User: The target is a DUF1905 domain-containing protein from Micrococcales.

Target sequence: MEALEHTFSTVLVGDMGPHRWTCAIVEGSPEILGTGKAVRVRADIDGVITLTSLLPYRGRHMLPVKQAILNEIGKTAGDTVRVTIIGA

Starting nanobody: QVQLVESGGGLVQPGGSLRLSCAASGFTFSSYAMNWVRQPPGKGLEWVSGIDWDSEIIVYADSVEGRFTIIRDNDKKMVYLQMTSLKTEDTAVYYCAKDRYENADPFPGDVEHEGQGTQVTVSS

Folding the sequences together gives this model.
């Protein structure tokens, strides 16, 4: 995990969970992360850095994107973001 | 110094409800995610739920999702756990725990607790 750096582009998915989160789904994540459990990471989302958790989701992980970040990058569900996951 | 004081535990029958409270002091409460963890008899700590500083990100363990609700009140520096549909396997000492990092989302499964906890016993 120390050398982890994984960059991908994905479409933000809305209405996730009871609070209607907007998330980036991390494809192939158990192999990339070495675990199916939650992992704390640094994430660069369209240039905005945050310390967040990748949460288990249907054999992959989801990254909830807070509204303040969505506002800063000017995006919402349905928009494409570039995400870089860096091991904490 | 960080202080977390849990209360509201008790003895209830299966299907019952309880609301746990956690009073926080000694740190900038509104800058940290908060969590509930529990220790069932004879077992290690089990993460239950977490909530970020502004209540936007809320997460639950699979075993409690749909039955428990975590709530925070930053003005009063309080965290609550509303428990419903309680089961015997919910029997445990419940602790609230501060996240280690300022301005981080809650991280399940790896938390530190500071208080004495509050006992919840679900029994017929």

All structures and binding outcomes here are computed, not measured.

The first candidate carries W53->D and D105->L. Binder W53 rests against target K66, while binder D105 touches and hydrogen-bonds to target T52 and has a backbone hydrogen bond to R40. What is the predicted effect on binding?

Reply: Improvement, and a large one. D53 forms a salt bridge with target K66, although binder E56 loses its own. L105 packs against target T52, P64 and K66 and pairs backbone to backbone with L51. An acid probably suits the lysine's charge, and leucine the nonpolar atoms nearby, but their contributions cannot be separated. This candidate becomes the incumbent, the design that further substitutions build on.

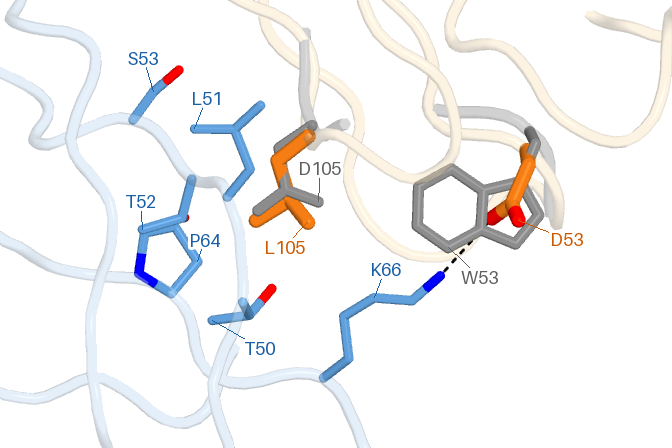
D105->L and W53->D, with old side chains gray, new ones orange, and target residues including L51, T52, P64 and K66 blue. Here and below, any dashes link polar atoms that lie close in one sampled model; the text goes by what most predictions agree on, which may be fewer bonds.

User: Next come F107->M and E112->D. Binder F107 lies against target A38, V39 and R40, and binder E112 has no lasting contact. Is this candidate predicted to retain less affinity than the incumbent?

Reply: No, it is predicted to hold more. M107 keeps those contacts and adds target S53, while binder D110 gains a salt bridge to target R40. D112 stays unengaged. A flexible chain may fit this patch better than a rigid ring, though neither substitution is tested alone. Both carry forward.

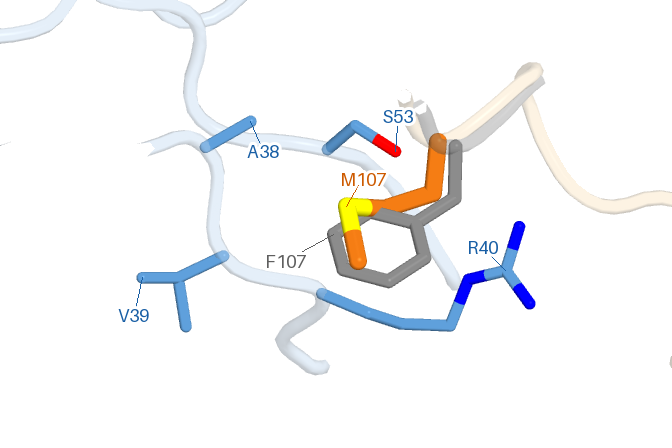
F107->M beside target A38, V39, R40 and S53.

User: Consider E56->R with D110->N. Binder E56 packs against target K66 and Q67, with hydrogen bonds involving backbone to W21 and Q67. Binder D110 pairs with target R40. Would the candidate be expected to bind less well than the incumbent?

Reply: Yes, far less well, and no reliable bound arrangement is predicted. Removing acids near target K66 and R40 while adding a positive charge plausibly spoils the electrostatic match. The incumbent stays.

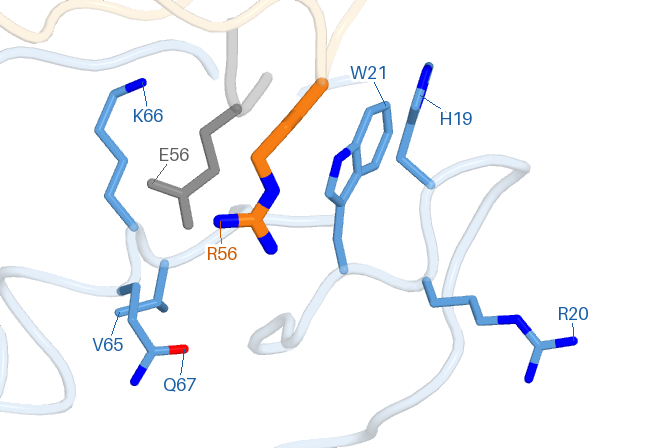
E56->R near target W21, K66 and Q67.

User: Take R100->L and M107->T. Binder R100 has no stable contact, and M107 touches target A38, V39, R40 and S53. Does the modelled binder become less sticky?

Reply: No, it is predicted to become stickier. T107 preserves the packing and adds hydrogen bonds to target R40 and S53, while L100 finds no steady partner. Binder L105 gains a backbone hydrogen bond to target S53 but leaves P64, and binder V59 leaves target W21. Threonine, compact and bearing a hydroxyl, may suit this partly polar patch, though L100 could help indirectly. Both substitutions join the incumbent.

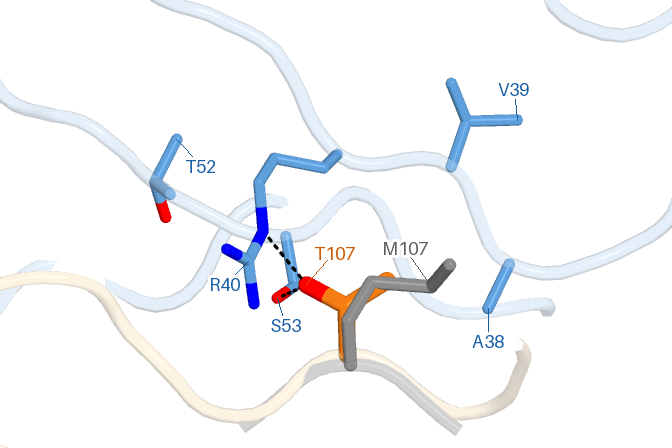
M107->T among target A38, V39, R40 and S53.

User: Now D99->W and L105->Q. Binder D99 forms a salt bridge with target R40. Binder L105 packs against target T52 and K66, with backbone hydrogen bonds to R40, L51 and S53. What word describes the predicted binding consequence?

Reply: Decline, a steep one. The candidate cannot be placed on the target with confidence. Losing the charge pair and making a packing side chain polar could both hurt. Neither substitution is kept.

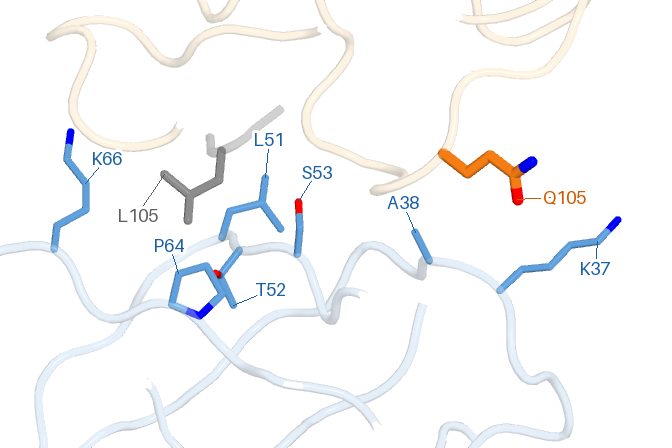
L105->Q laid onto the earlier design's pose, near target L51, T52, S53 and K66.

User: What about T107->F and P108->F? Binder T107 sits against target A38, V39, R40 and S53, and binder P108 against target A38 and L55. Is the computed affinity lower than the incumbent's?

Reply: Yes, it is computed to be much lower. F107 touches only target V39 and R40, without threonine's hydrogen bonds, while F108 still meets A38 and L55. Binder V59, Y101 and L105 lose contacts with target L55, R40 and S53, respectively. The bulky rings, or the loss of proline's stiffness, may distort the binder's loop. The incumbent stands.

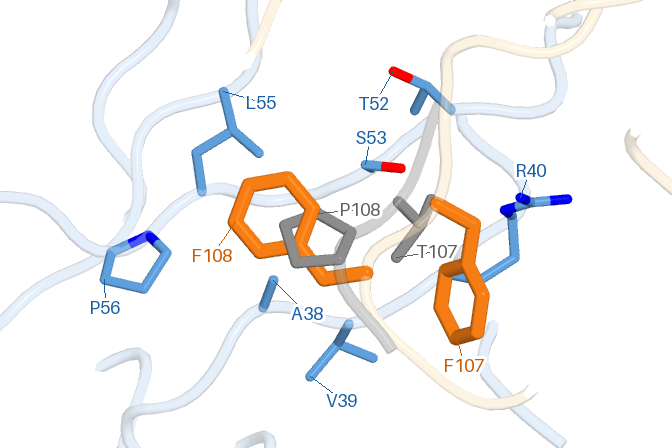
T107->F and P108->F with target A38, V39, R40, S53 and L55.

User: Another candidate has I57->W and A104->L. Binder I57 leans on target W21 and P64, and binder A104 on target L51. Would it be predicted to bind less well?

Reply: Yes, much less well, with no trustworthy complex predicted. Both replacements are hydrophobic but larger, so crowding at either site is a possible cause. They are dropped.

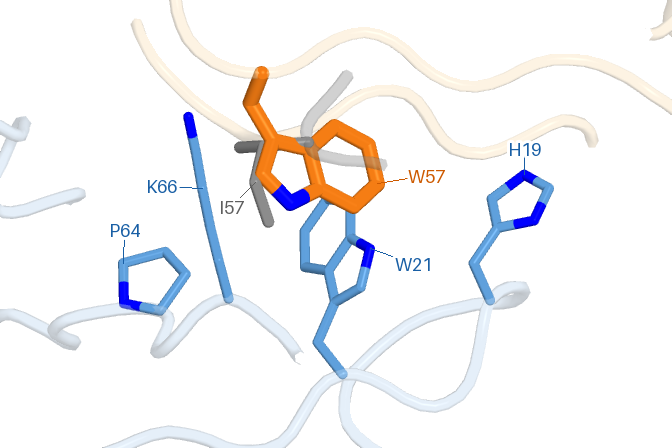
I57->W beside target H19, W21, P64 and K66.

User: Suppose the substitutions are D99->W and P106->N. Binder D99 pairs with target R40, and binder P106 has a backbone hydrogen bond to target S53. Is the binder expected to become less sticky?

Reply: Yes, far less sticky in the prediction, and its placement is uncertain. Tryptophan cannot replace the acid's charge, and asparagine may loosen a loop that proline braces. D99->W has now accompanied a large decline twice, though never on its own. The incumbent remains.

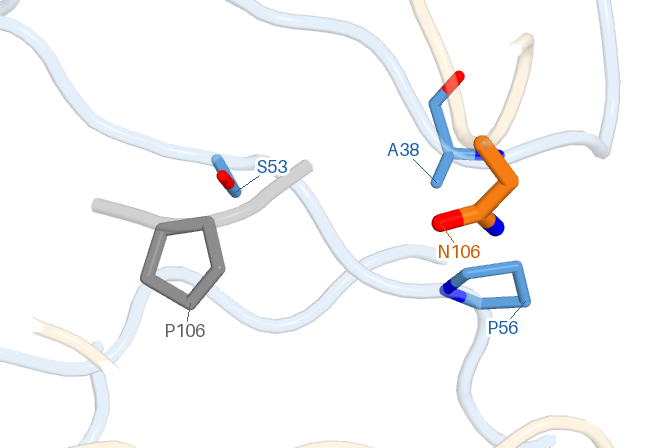
P106->N overlaid on the earlier design's pose, with target A38, S53 and P56.

User: Next are T107->H and G109->D. Binder T107 packs along target A38 to R40 and S53, hydrogen-bonding to R40 and S53. Binder G109 has no steady contact. How does predicted binding respond?

Reply: Decline, by a wide margin. H107 keeps the packing and the bond to target S53 but loses the bond to R40, and D109 only grazes target K37 and A38. Binder L105 regains target P64, yet backbone hydrogen bonds from binder E56 and L105 to target W21 and S53 disappear. Histidine may be too large to sit as threonine does, or the loop may need glycine's freedom. Neither substitution carries forward.

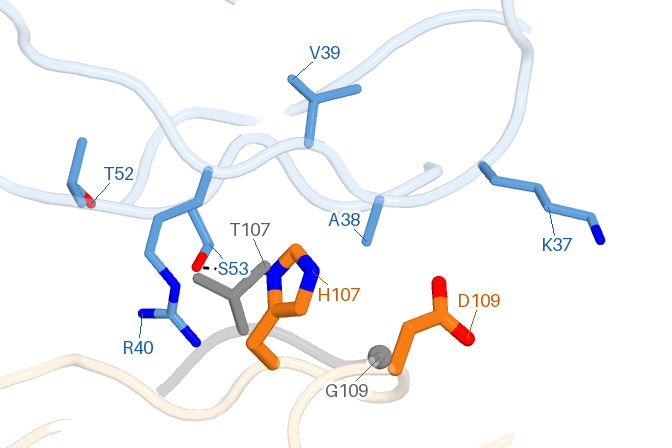
T107->H and G109->D near target K37, A38, R40 and S53.

User: Consider D53->Y and P108->G. Binder D53 makes a salt bridge with target K66, and binder P108 rests on target A38 and L55. Does this candidate retain less predicted affinity?

Reply: Yes, much less is predicted. Y53 merely packs against target K66, although binder E56 recovers its salt bridge there, and G108 just brushes target A38. Binder L105 loses backbone bonds to target L51 and S53, and binder T107 leaves target V39. A slacker loop and the missing acid are both plausible causes. The incumbent is unchanged.

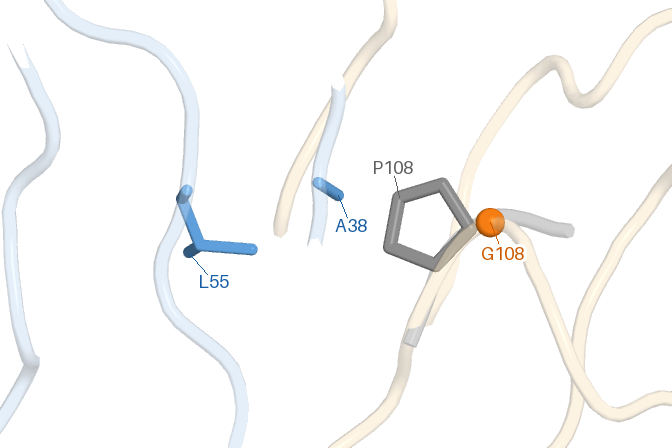
P108->G beside target A38 and L55.

User: Take D54->T with N103->P. Binder D54 pairs with target K66, while binder N103 scarcely reaches target L51. Would the modelled candidate bind less well?

Reply: Yes, far less well, and no dependable binding mode is predicted. Threonine removes a charge partner for the lysine, and proline may force an unsuitable bend even where contact is slight. Both are set aside.

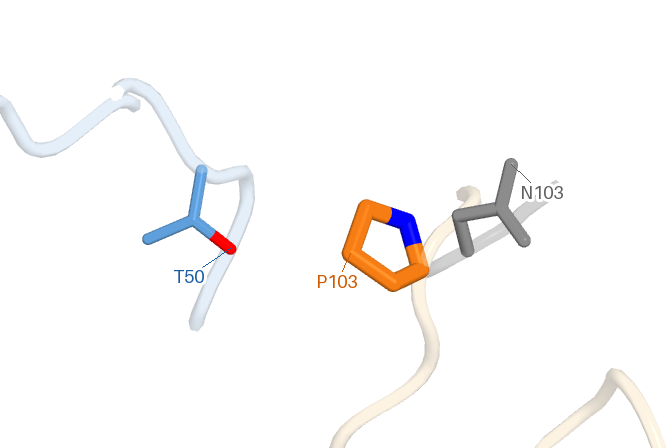
N103->P near target T50.

User: Now T107->G and D110->G. Binder T107 packs and hydrogen-bonds around target R40 and S53, while binder D110 has no persistent contact in this incumbent. Does predicted stickiness fall?

Reply: Yes, it is predicted to fall sharply, leaving no well-defined complex. Glycine offers no side chain to fill threonine's place, and the added glycines probably make the loop floppier. The incumbent holds.

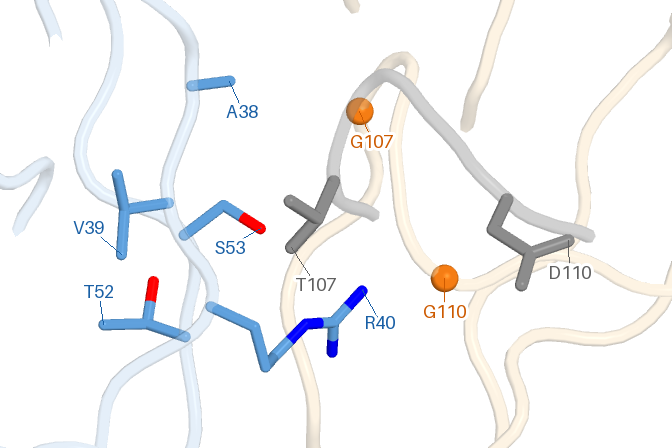
T107->G and D110->G with target A38, V39, R40 and S53.

User: What of D54->R and T107->N? Binder D54 forms a salt bridge with target K66, and binder T107 contacts target A38, V39, R40 and S53. Give the predicted binding consequence.

Reply: Decline, and a large one. The structure is too uncertain to assign contacts. Arginine may be repelled by the lysine, and asparagine, though polar, lacks threonine's methyl group for packing. Neither is adopted.

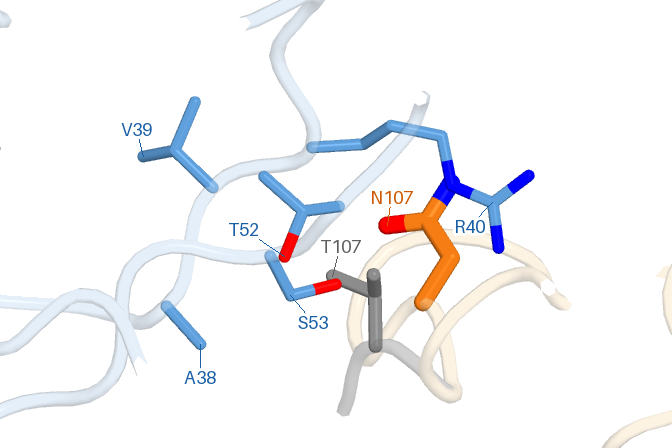
T107->N among target A38, V39, R40 and S53.

User: The substitutions D53->W and L105->D restore starting residues. Binder D53 pairs with target K66, and binder L105 packs against target T52 and K66 alongside its backbone bonds. Is less affinity expected than for the incumbent?

Reply: Yes, far less is expected, and the binder finds no convincing position. This mirrors the first candidate, suggesting that the acid, the leucine or both still matter after the later substitutions. The incumbent keeps them.

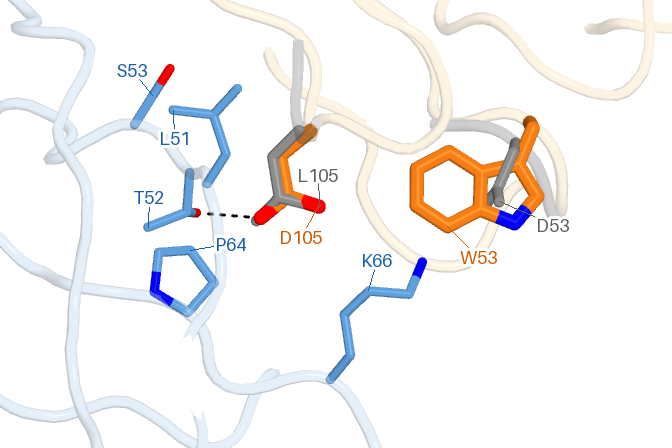
L105->D and D53->W near target L51, T52, P64 and K66.

User: Consider L105->S and T107->G. Binder L105 lies against target T52 and K66, and binder T107 against target A38, V39, R40 and S53. Would this candidate be predicted to bind less well?

Reply: Yes, the prediction is much poorer. S105 keeps target T52 and the backbone bonds to R40 and L51, but loses K66 and the S53 bond. G107 only skims target R40 and S53. Binder I57 and Y101 also lose target P64 and R40, respectively. The surviving backbone bonds apparently cannot make up for lost side-chain contacts, and the incumbent stays.

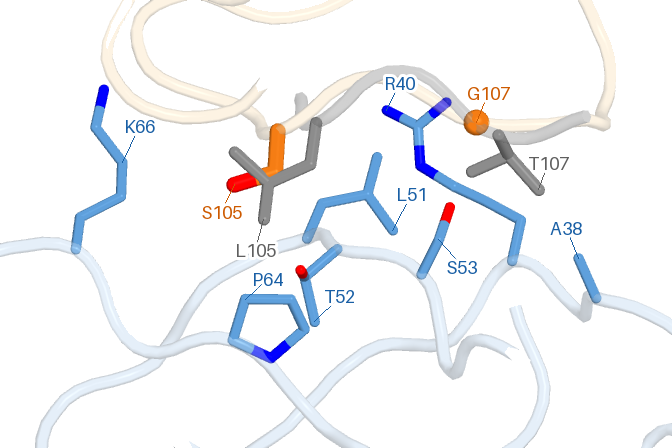
L105->S and T107->G with target R40, L51, T52, S53 and K66.

User: Next are D52->E and V59->W. Binder D52 has a salt bridge to target K66, and binder V59 touches target L55. Does the binder become less sticky in the prediction?

Reply: Yes, far less, with no credible complex predicted. Glutamate preserves the charge, so its extra length or tryptophan's bulk may be responsible, but there are no contacts to settle it. Both are discarded.

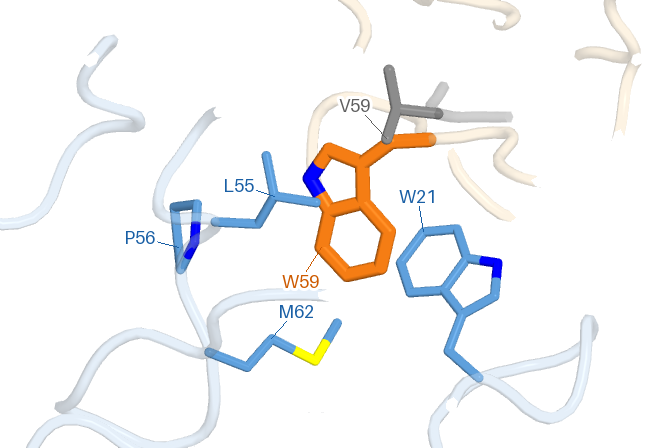
V59->W beside target W21, L55, P56 and M62.

User: Take D53->T and D99->N. Binder D53 and D99 form salt bridges with target K66 and R40, respectively. Which word sums up the predicted effect on binding?

Reply: Decline, a substantial one. T53 hardly meets target K66, and N99 has no lasting contact, although binder L105 picks up target P64. Because both replacements are close to aspartate in size, lost charge is a likelier cause than crowding. The incumbent is retained.

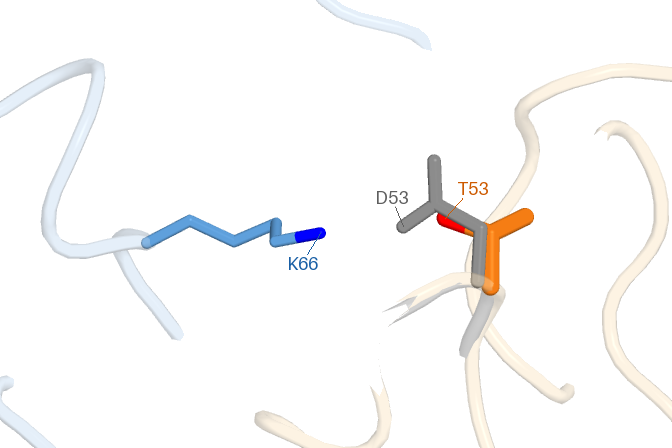
D53->T beside target K66.

User: What about D53->Y and D54->W? Both binder aspartates pair with target K66. Does this candidate retain less computed affinity than the incumbent?

Reply: Yes, the computed affinity is far lower, and the bound arrangement is unresolved. Large neutral rings probably dismantle the acidic cluster around the lysine and may crowd it too. Neither is kept.

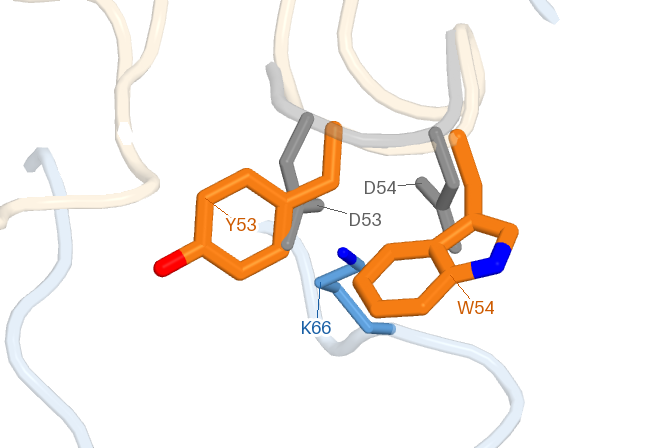
D53->Y and D54->W laid onto the earlier design's pose, beside target K66.

User: Which design is best overall?

Reply: The fourth candidate, which is predicted to bind far better than the start and has a confidently modelled interface. It carries W53->D, R100->L, D105->L, F107->T and E112->D.

Final sequence: QVQLVESGGGLVQPGGSLRLSCAASGFTFSSYAMNWVRQPPGKGLEWVSGIDDDSEIIVYADSVEGRFTIIRDNDKKMVYLQMTSLKTEDTAVYYCAKDLYENALPTPGDVDHEGQGTQVTVSS

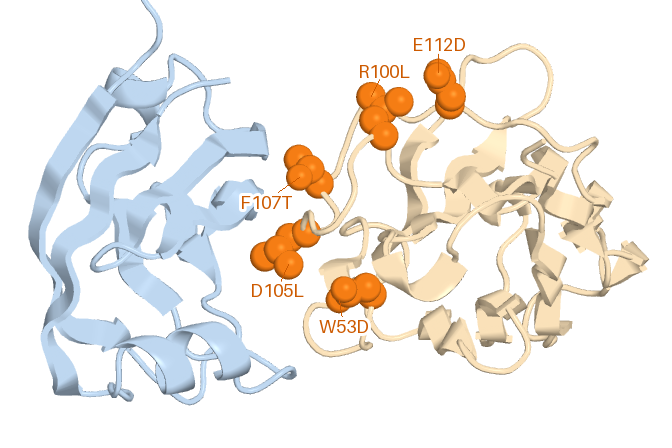
The whole final complex, with the target pale blue, the binder pale orange and side chains that differ from the start as orange spheres.

User: What does this target want from a binder?

Reply: The predictions favor acids facing its positive charges: aspartates at binder positions 52, 53 and 54 around target K66, and at binder position 99 opposite target R40. Binder E56 adds hydrogen bonds to target W21 and Q67.

In the binder's long loop, they favor leucine at 105, which packs against target T52 and K66 while its backbone bonds to R40, L51 and S53. At binder position 107 they favor threonine, which both packs and hydrogen-bonds at target R40 and S53, with prolines on either side that may hold its shape. Binder I57, I58, V59, Y101 and A104 supply the surrounding packing, whereas binder L100 and D112 have no evident contact role.

Because the substitutions come in pairs, each single-position preference is an inference. With that caution, the predictions argue against neutralizing or reversing the interface acids, making binder position 105 polar, putting a ring or glycine at 107, replacing the flanking prolines, or adding bulk at 57, 59 and 104.